# Mutating a minibinder against a phage tail tube assembly chaperone

The target is a phage tail tube assembly chaperone from Ligilactobacillus, or possibly one domain of it.

Target sequence: MSKFDAKALGIKKPIELNVTNKVVEEVTKANLSIAKSYDLTDKTDDEIMKEVLEANKAQENLLKNVIGLSEKQIERINEEVSSFDLEMWIKEFTTAVFTVRSYGMTPLEVNEMETKEESKSHHTGK

The starting minibinder has 67 residues: SIPKLSEEETRQLASDVLDIFNGMLITGKYDPEKIDELFDMLDIIEANDPSMKSMVNPIQFFLKKVQ

Predicted complex (target, then binder):
Amino acid sequence: MSKFDAKALGIKKPIELNVTNKVVEEVTKANLSIAKSYDLTDKTDDEIMKEVLEANKAQENLLKNVIGLSEKQIERINEEVSSFDLEMWIKEFTTAVFTVRSYGMTPLEVNEMETKEESKSHHTGK
Amino acid sequence: SIPKLSEEETRQLASDVLDIFNGMLITGKYDPEKIDELFDMLDIIEANDPSMKSMVNPIQFFLKKVQ
Repeated sequence: MSKFDAKALGIKKPIELNVTNKVVEEVTKANLSIAKSYDLTDKTDDEIMKEVLEANKAQENLLKNVIGLSEKQIERINEEVSSFDLEMWIKEFTTAVFTVRSYGMTPLEVNEMETKEESKSHHTGK
Repeated sequence: SIPKLSEEETRQLASDVLDIFNGMLITGKYDPEKIDELFDMLDIIEANDPSMKSMVNPIQFFLKKVQ
């Protein structure tokens, strides 16, 4: 089971990645909501604020339903982790989700596997 | 020559890379011009903040496979 680092959220235990349709749905919702909240084109201030709140909710849903964090942990993250850092973590998590879906391993694991194969090829290909 | 960026500018560039790359992963559409842009952005990030190698290198590796 692939794992993903969550130290940026103040969580010491890595997140186990079991990529289900639910996980894909939740990361997609969060990323689309975040992107929408940054697009100010043809929007009133009220619409922008509503979209910011929707993006915050989608991120909290991901943390709760996919990562399995308690309400207390989510409240701490909301108080202690910047919105930029939380969004970055979610974007990195999204990358890992789709890479596991495509290759059965995280981007870091794919990179480590290729480095190992290059080293092995170097030792045998003289 | 690779531009010199502030810490904040480098973090924003990393965020922009993830937006573009995740968009490609979600849609399955790998536009060659966007891939070239990503390689340039990734080089700039790594030169300005080598600690971001753990994010940069796996994306570069993935992009090479889809080219």

The site on the target is mostly helical. One stretch, from Phe84 to Phe98, mixes hydrophobic side chains with charged and polar ones and faces the binder's first helix. Another, from Tyr103 through a short loop to Glu114, faces the binder's third helix.

All structures and outcomes here are computed predictions, not assay results. Each round mutates the running best, initially the starting design, and is judged against it.

## Round 1: p.Asn22Leu

If p.Asn22Leu is made, the binder is predicted to bind far worse. In the first helix, Asn22 rests against target Thr94 and Thr95 and hydrogen-bonds to Thr95 and the backbone of Lys91. Leucine is similar in size, but its side chain cannot hydrogen-bond, and it keeps only the Thr94 contact. Binder Asp19 and Pro58 also lose their packing against target Lys91 and Pro107, respectively. The missing polar contacts probably contribute to the loss, and the mutation is dropped.

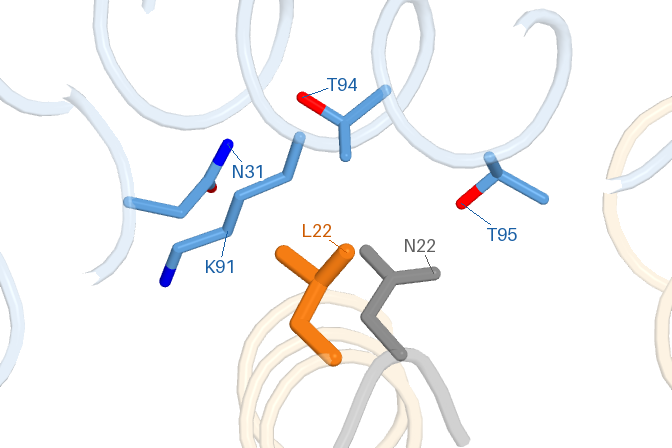
The p.Asn22Leu mutation, with the old side chain gray, the new one orange, and target Asn31, Lys91, Thr94 and Thr95 blue. Here and below, any dashes link polar atoms that lie close in one sampled model; the text goes by what most predictions agree on, which may be fewer bonds.

## Round 2: p.Arg11Tyr/p.Leu18Lys

The prediction for p.Arg11Tyr/p.Leu18Lys is much weaker binding. Binder Arg11 normally lies against target Phe84 and forms a salt bridge with Asp85, while binder Leu18 nestles among target Met88, Lys91 and Glu92. The variant cannot be placed reliably, so its contacts are unknown. Removing a salt bridge and putting a positive charge beside Lys91 could each hurt. Neither mutation is kept.

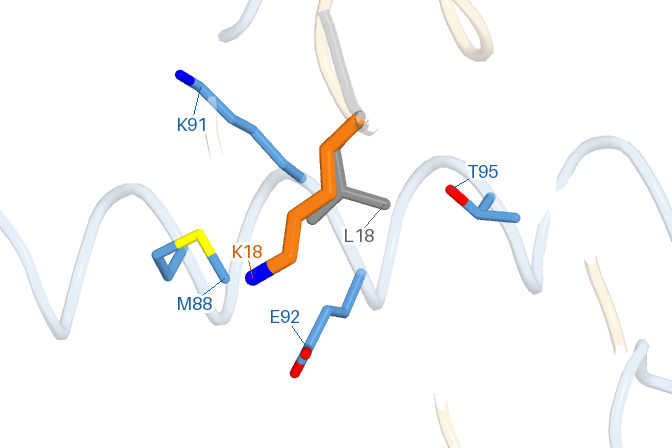
The p.Leu18Lys mutation, overlaid on the earlier design's pose, with target Met88, Lys91, Glu92 and Thr95.

## Round 3: p.Asn22Leu/p.Pro58Thr

The computed outcome of p.Asn22Leu/p.Pro58Thr is a large loss of binding. Leu22 touches target Thr94 and Phe98 but again lacks the asparagine's hydrogen bonds. In the third helix, Pro58 meets target Pro107, Leu108 and Asn111, whereas threonine retains only Pro107. Since p.Asn22Leu is damaging alone, the threonine's own effect is unclear. The starting design stays.

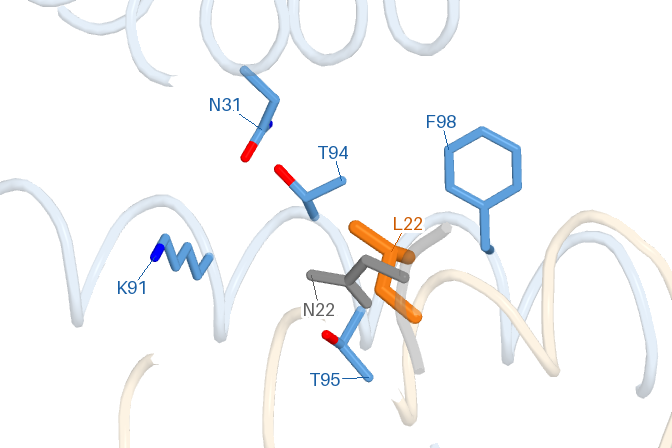
Binder p.Asn22Leu among target Asn31, Lys91, Thr94, Thr95 and Phe98.

## Round 4: p.Asn22Ser

As modelled, p.Asn22Ser leaves the binder holding the target far less tightly. No dependable bound arrangement emerges. Serine is polar but shorter than asparagine, and may not reach target Thr95 and the Lys91 backbone. Polarity alone seems insufficient here, and the mutation is discarded.

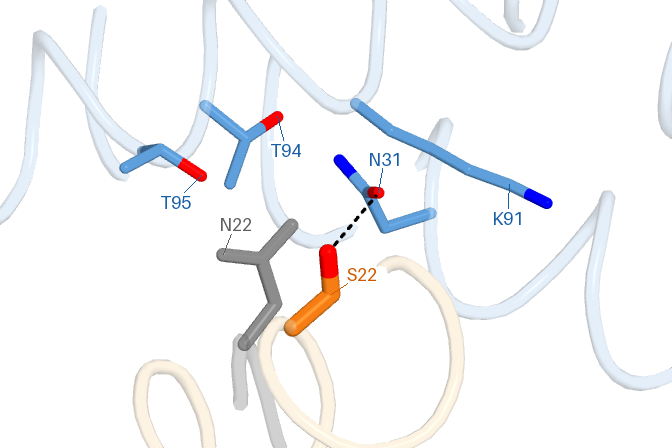
Binder p.Asn22Ser beside target Asn31, Lys91, Thr94 and Thr95.

## Round 5: p.Pro58Met/p.Lys65Arg

Variant p.Pro58Met/p.Lys65Arg is predicted to be strongly affinity-lowering. Methionine keeps the proline's contact with target Pro107 but loses Leu108 and Asn111. Binder Lys65 only grazes target Tyr103 and Glu114, and arginine grazes just Tyr103. The compact proline ring may fit this surface better than a flexible chain, although the two mutations are not separated. Both are dropped.

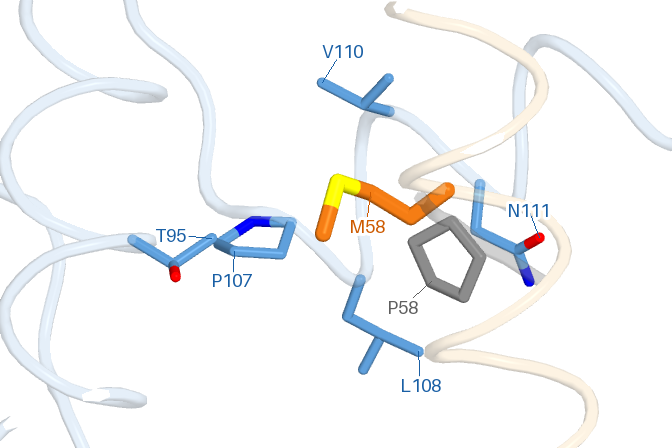
Binder p.Pro58Met with target Thr95, Pro107, Leu108, Val110 and Asn111.

## Round 6: p.Phe62Val

Essentially, p.Phe62Val leaves predicted binding where it is. Phenylalanine and valine both lean on target Tyr103, suggesting that a smaller hydrophobic side chain suffices for this contact. With no clear gain, the running best keeps Phe62.

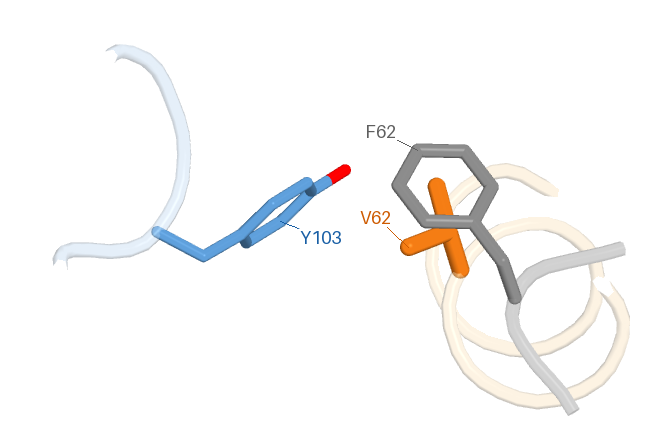
Binder p.Phe62Val next to target Tyr103.

## Round 7: p.Arg11Trp

If p.Arg11Trp is made, binding is expected to be far worse. Tryptophan keeps the contact with target Phe84 and adds Met88, but cannot form the salt bridge to Asp85. Binder Leu25 also loses touch with target Thr95. Extra hydrophobic contact apparently fails to replace the charge pair, so Arg11 stays.

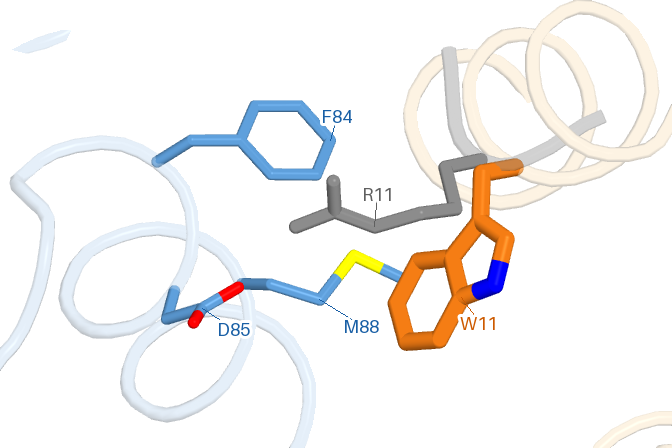
Binder p.Arg11Trp with target Phe84, Asp85 and Met88.

## Round 8: p.Ser15Asp/p.Phe61Tyr

The prediction for p.Ser15Asp/p.Phe61Tyr is a much poorer binder. Position 15 stays against target Phe84 and trades a hydrogen bond to Lys91 for a salt bridge. Binder Tyr61 keeps the phenylalanine's contact with target Val110 and adds a hydrogen bond to Glu114. Apart from binder Leu25 leaving target Thr95, these changes look favorable, so the contacts do not explain the result. Neither mutation is retained.

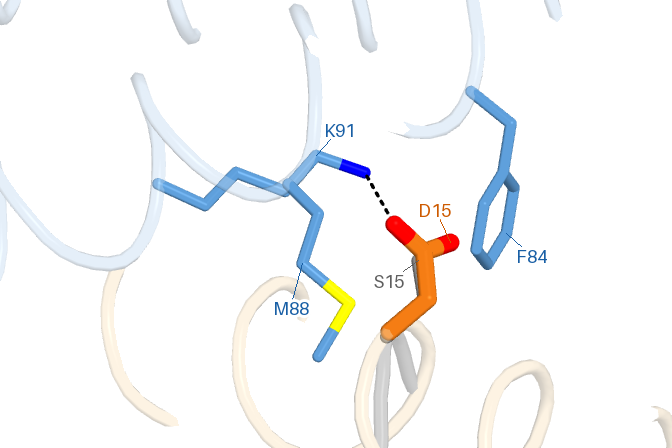
Binder p.Ser15Asp near target Phe84, Met88 and Lys91.

## Round 9: p.Arg11Gln/p.Phe61Tyr

The modelled outcome of p.Arg11Gln/p.Phe61Tyr is a loss of binding. Gln11 still lies against target Phe84, but it is neutral and gives up the Asp85 salt bridge. Tyr61 touches target Val110 and Glu114, this time without a hydrogen bond. As in round 7, the missing positive charge is a plausible cause, though the tyrosine may contribute. The running best is unchanged.

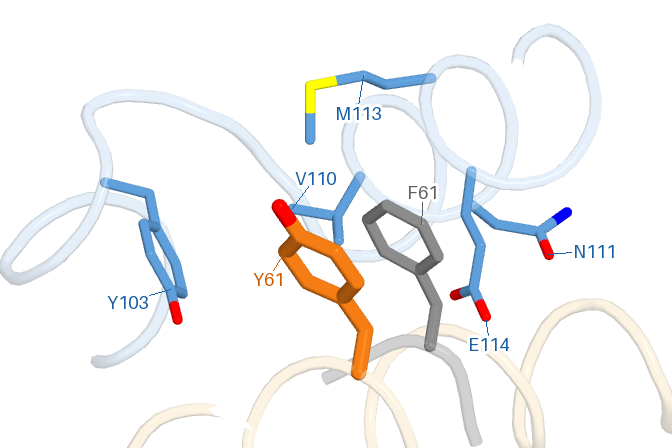
Binder p.Phe61Tyr with target Tyr103, Val110, Asn111, Met113 and Glu114.

## Round 10: p.Asn22Thr/p.Lys64Arg

As modelled, p.Asn22Thr/p.Lys64Arg leaves the binder holding the target more tightly. Thr22 touches target Lys91 and Thr94 without the asparagine's hydrogen bonds. Where Lys64 has no consistent partner, Arg64 forms a salt bridge with target Glu114 and contacts Lys126.

The binder also shifts. Its Ile26 reaches target Thr28 and Asn31, and its Ser54 gains a backbone hydrogen bond to target Asn111. Meanwhile, target Lys91 loses its hydrogen bond with binder Ser15 and its packing with Asp19, and binder Leu25 leaves target Thr95. The arginine and the new position may outweigh these losses, but neither mutation is tested alone. Both enter the running best.

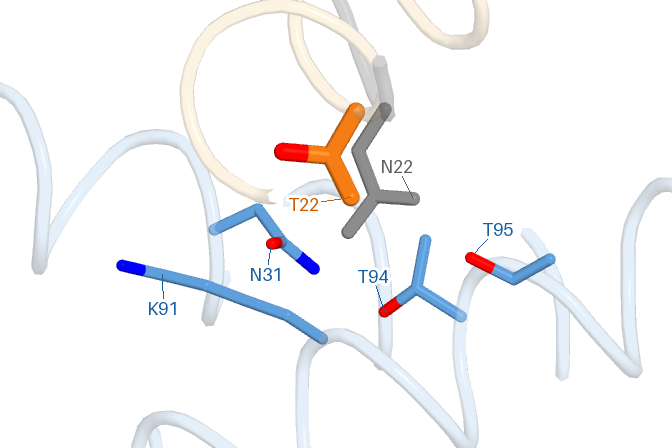
Binder p.Asn22Thr among target Asn31, Lys91, Thr94 and Thr95.

## Round 11: p.Thr22Asn/p.Ser54Glu

Variant p.Thr22Asn/p.Ser54Glu is predicted to be affinity-enhancing. The restored Asn22 recovers its hydrogen bonds to target Thr95 and the Lys91 backbone. Binder Ser15 and Asp19 regain their lost contacts with Lys91, and binder Pro58 picks up target Val110, although binder Ile26 leaves target Thr28 and Asn31.

Glu54 makes the same backbone hydrogen bond to target Asn111 as serine. The contacts therefore point toward the asparagine, without isolating it. The running best now carries Asn22, Glu54 and Arg64.

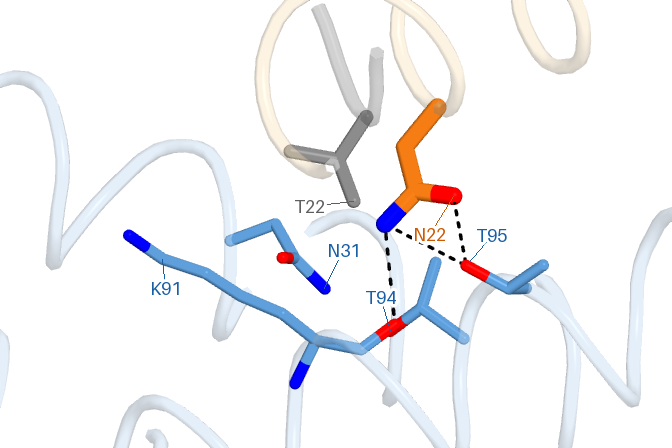
Binder p.Thr22Asn beside target Asn31, Lys91, Thr94 and Thr95.

## Round 12: p.Met55Tyr/p.Asn57Leu

In short, p.Met55Tyr/p.Asn57Leu pushes computed binding sharply downward. Met55 only brushes target Met88, and tyrosine adds just a faint contact with Glu92. Binder Asn57 hydrogen-bonds to target Asn111 and Glu114, whereas leucine scarcely reaches Asn111. The backbone bond from binder Glu54 disappears too. Losing these polar links probably loosens the third helix, though the bulkier tyrosine may also matter. Both mutations are dropped.

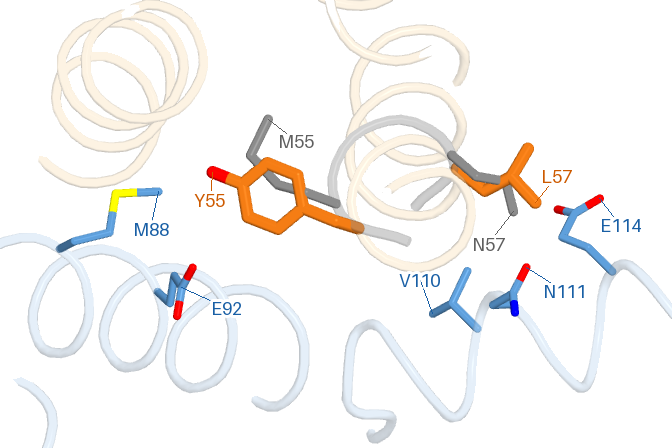
Binder p.Met55Tyr/p.Asn57Leu with target Met88, Glu92, Val110, Asn111 and Glu114.

## Round 13: p.Ser15Tyr/p.Asn22Gln

If p.Ser15Tyr/p.Asn22Gln is made, the binder is predicted to bind far worse. Both original residues hydrogen-bond to target Lys91, and the variant has no trustworthy placement. Tyrosine may crowd the space beside target Phe84, while glutamine's extra methylene may misplace the amide. The running best stands.

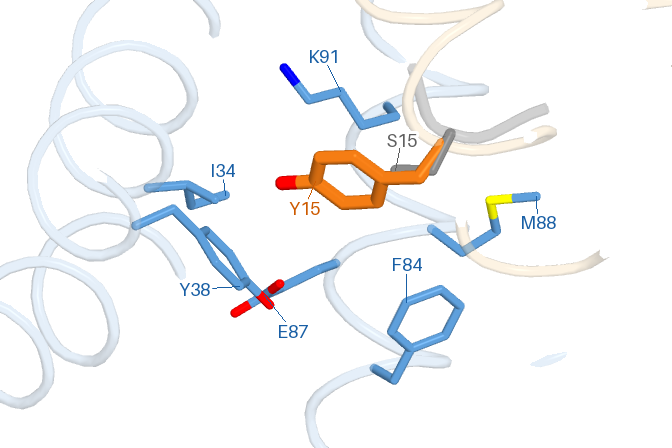
Binder p.Ser15Tyr with target Ile34, Tyr38, Phe84, Glu87, Met88 and Lys91.

## Round 14: p.Leu25Phe

The prediction for p.Leu25Phe is tighter binding. In the running best, Leu25 of the first helix touches target Thr95, Phe98 and Thr99. Phenylalanine instead sits against Phe98 and Tyr103, and its ring plausibly suits these aromatic neighbors. Binder Phe21, Ile26 and Phe62 also gain contacts with target Thr99, Thr28 and Thr106, respectively. Made alone, this mutation earns the credit and is carried forward.

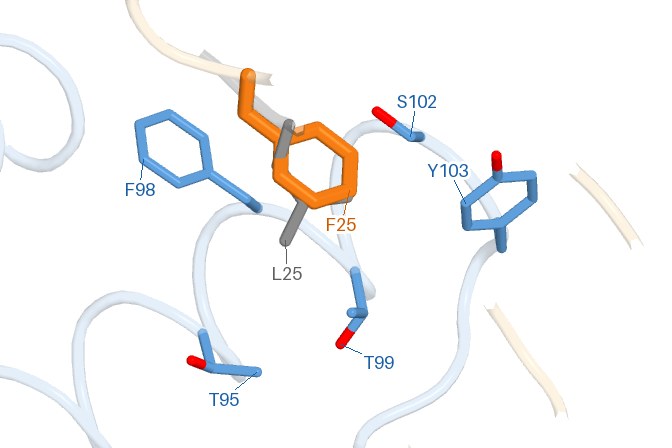
Binder p.Leu25Phe among target Thr95, Phe98, Thr99, Ser102 and Tyr103.

## Round 15: p.Phe25Trp/p.Asn57Leu

The expected outcome of p.Phe25Trp/p.Asn57Leu is weaker binding. Tryptophan keeps target Phe98, reaches Val24 and Arg101 and hydrogen-bonds to Ser102, but gives up Tyr103. Leu57 touches target Asn111 without the asparagine's hydrogen bonds, and binder Phe21, Asn22 and Phe62 each lose some packing. Because p.Asn57Leu also appears in the loss of round 12, tryptophan cannot be singled out. Neither mutation is kept.

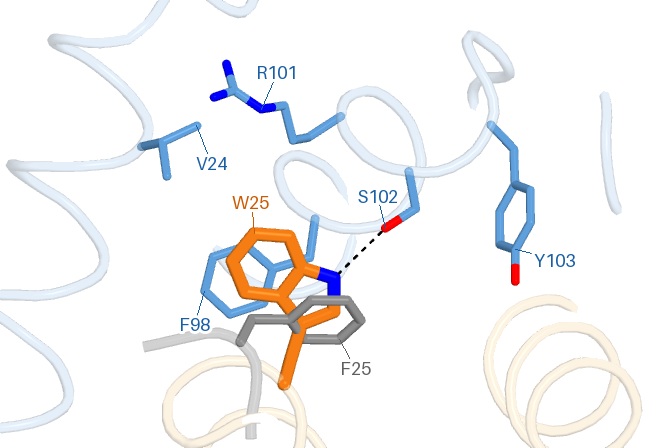
Binder p.Phe25Trp with target Val24, Phe98, Arg101, Ser102 and Tyr103.

## Round 16: p.Phe21His/p.Phe62Asn

As modelled, p.Phe21His/p.Phe62Asn leaves binding about as tight as before. His21 keeps target Thr95 but loses Thr99. Phe62 spreads across target Thr99, Tyr103, Met105, Thr106, Pro107 and Val110, whereas asparagine touches only Thr99 and Tyr103, hydrogen-bonding to the former. That bond, and new contacts from binder Phe61 to target Tyr103 and Met105, may compensate. The running best keeps both phenylalanines.

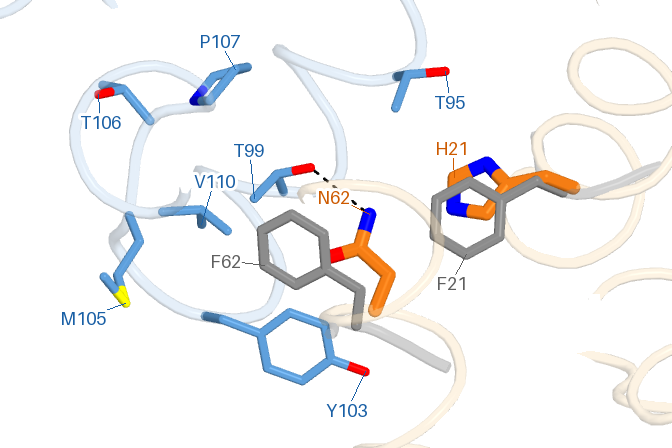
Binder p.Phe21His/p.Phe62Asn with target Thr95, Thr99, Tyr103, Met105, Thr106, Pro107 and Val110.

## The final design and what the target wants

The overall best is the design from round 14: SIPKLSEEETRQLASDVLDIFNGMFITGKYDPEKIDELFDMLDIIEANDPSMKEMVNPIQFFLRKVQ

It differs from the start by p.Leu25Phe/p.Ser54Glu/p.Lys64Arg and is predicted to bind far better, with a confidently modelled interface.

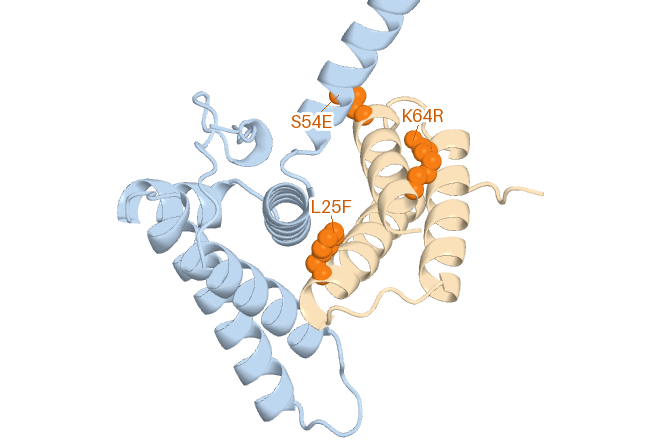
The whole final complex, with the target pale blue, the binder pale orange, and side chains that differ from the start as orange spheres.

On the binder's first helix, the predictions favor arginine at 11 to pair with target Asp85, leucine at 18 against target Met88, and a small Ser15 and acidic Asp19 around target Lys91. At 22 they favor asparagine, which hydrogen-bonds to target Thr95 and the Lys91 backbone, although threonine is accommodated alongside Arg64 in a shifted pose. At 25 they prefer phenylalanine against target Phe98 and Tyr103, with binder Ile26 covering target Thr28, Leu32 and Phe98.

On the third helix, the favored design has polar Asn57 facing target Asn111 and Glu114, compact Pro58 against target Pro107, and Phe61 against target Val110 and Met113. Binder Glu54 and Arg64 each arrive in an improving pair, but their own contributions are uncertain, and Arg64 is not among the final steady contacts. Binder positions 21 and 62 appear more tolerant.

The predictions argue against removing the charge at binder position 11 or putting leucine or serine at 22. More tentatively, since the evidence comes from paired mutations, they disfavor charge at 18, bulk or charge at 15, and replacing Asn57, Pro58 or Phe61. Overall, they favor adding aromatic packing near target Phe98 and Tyr103 while preserving the polar contacts on either side.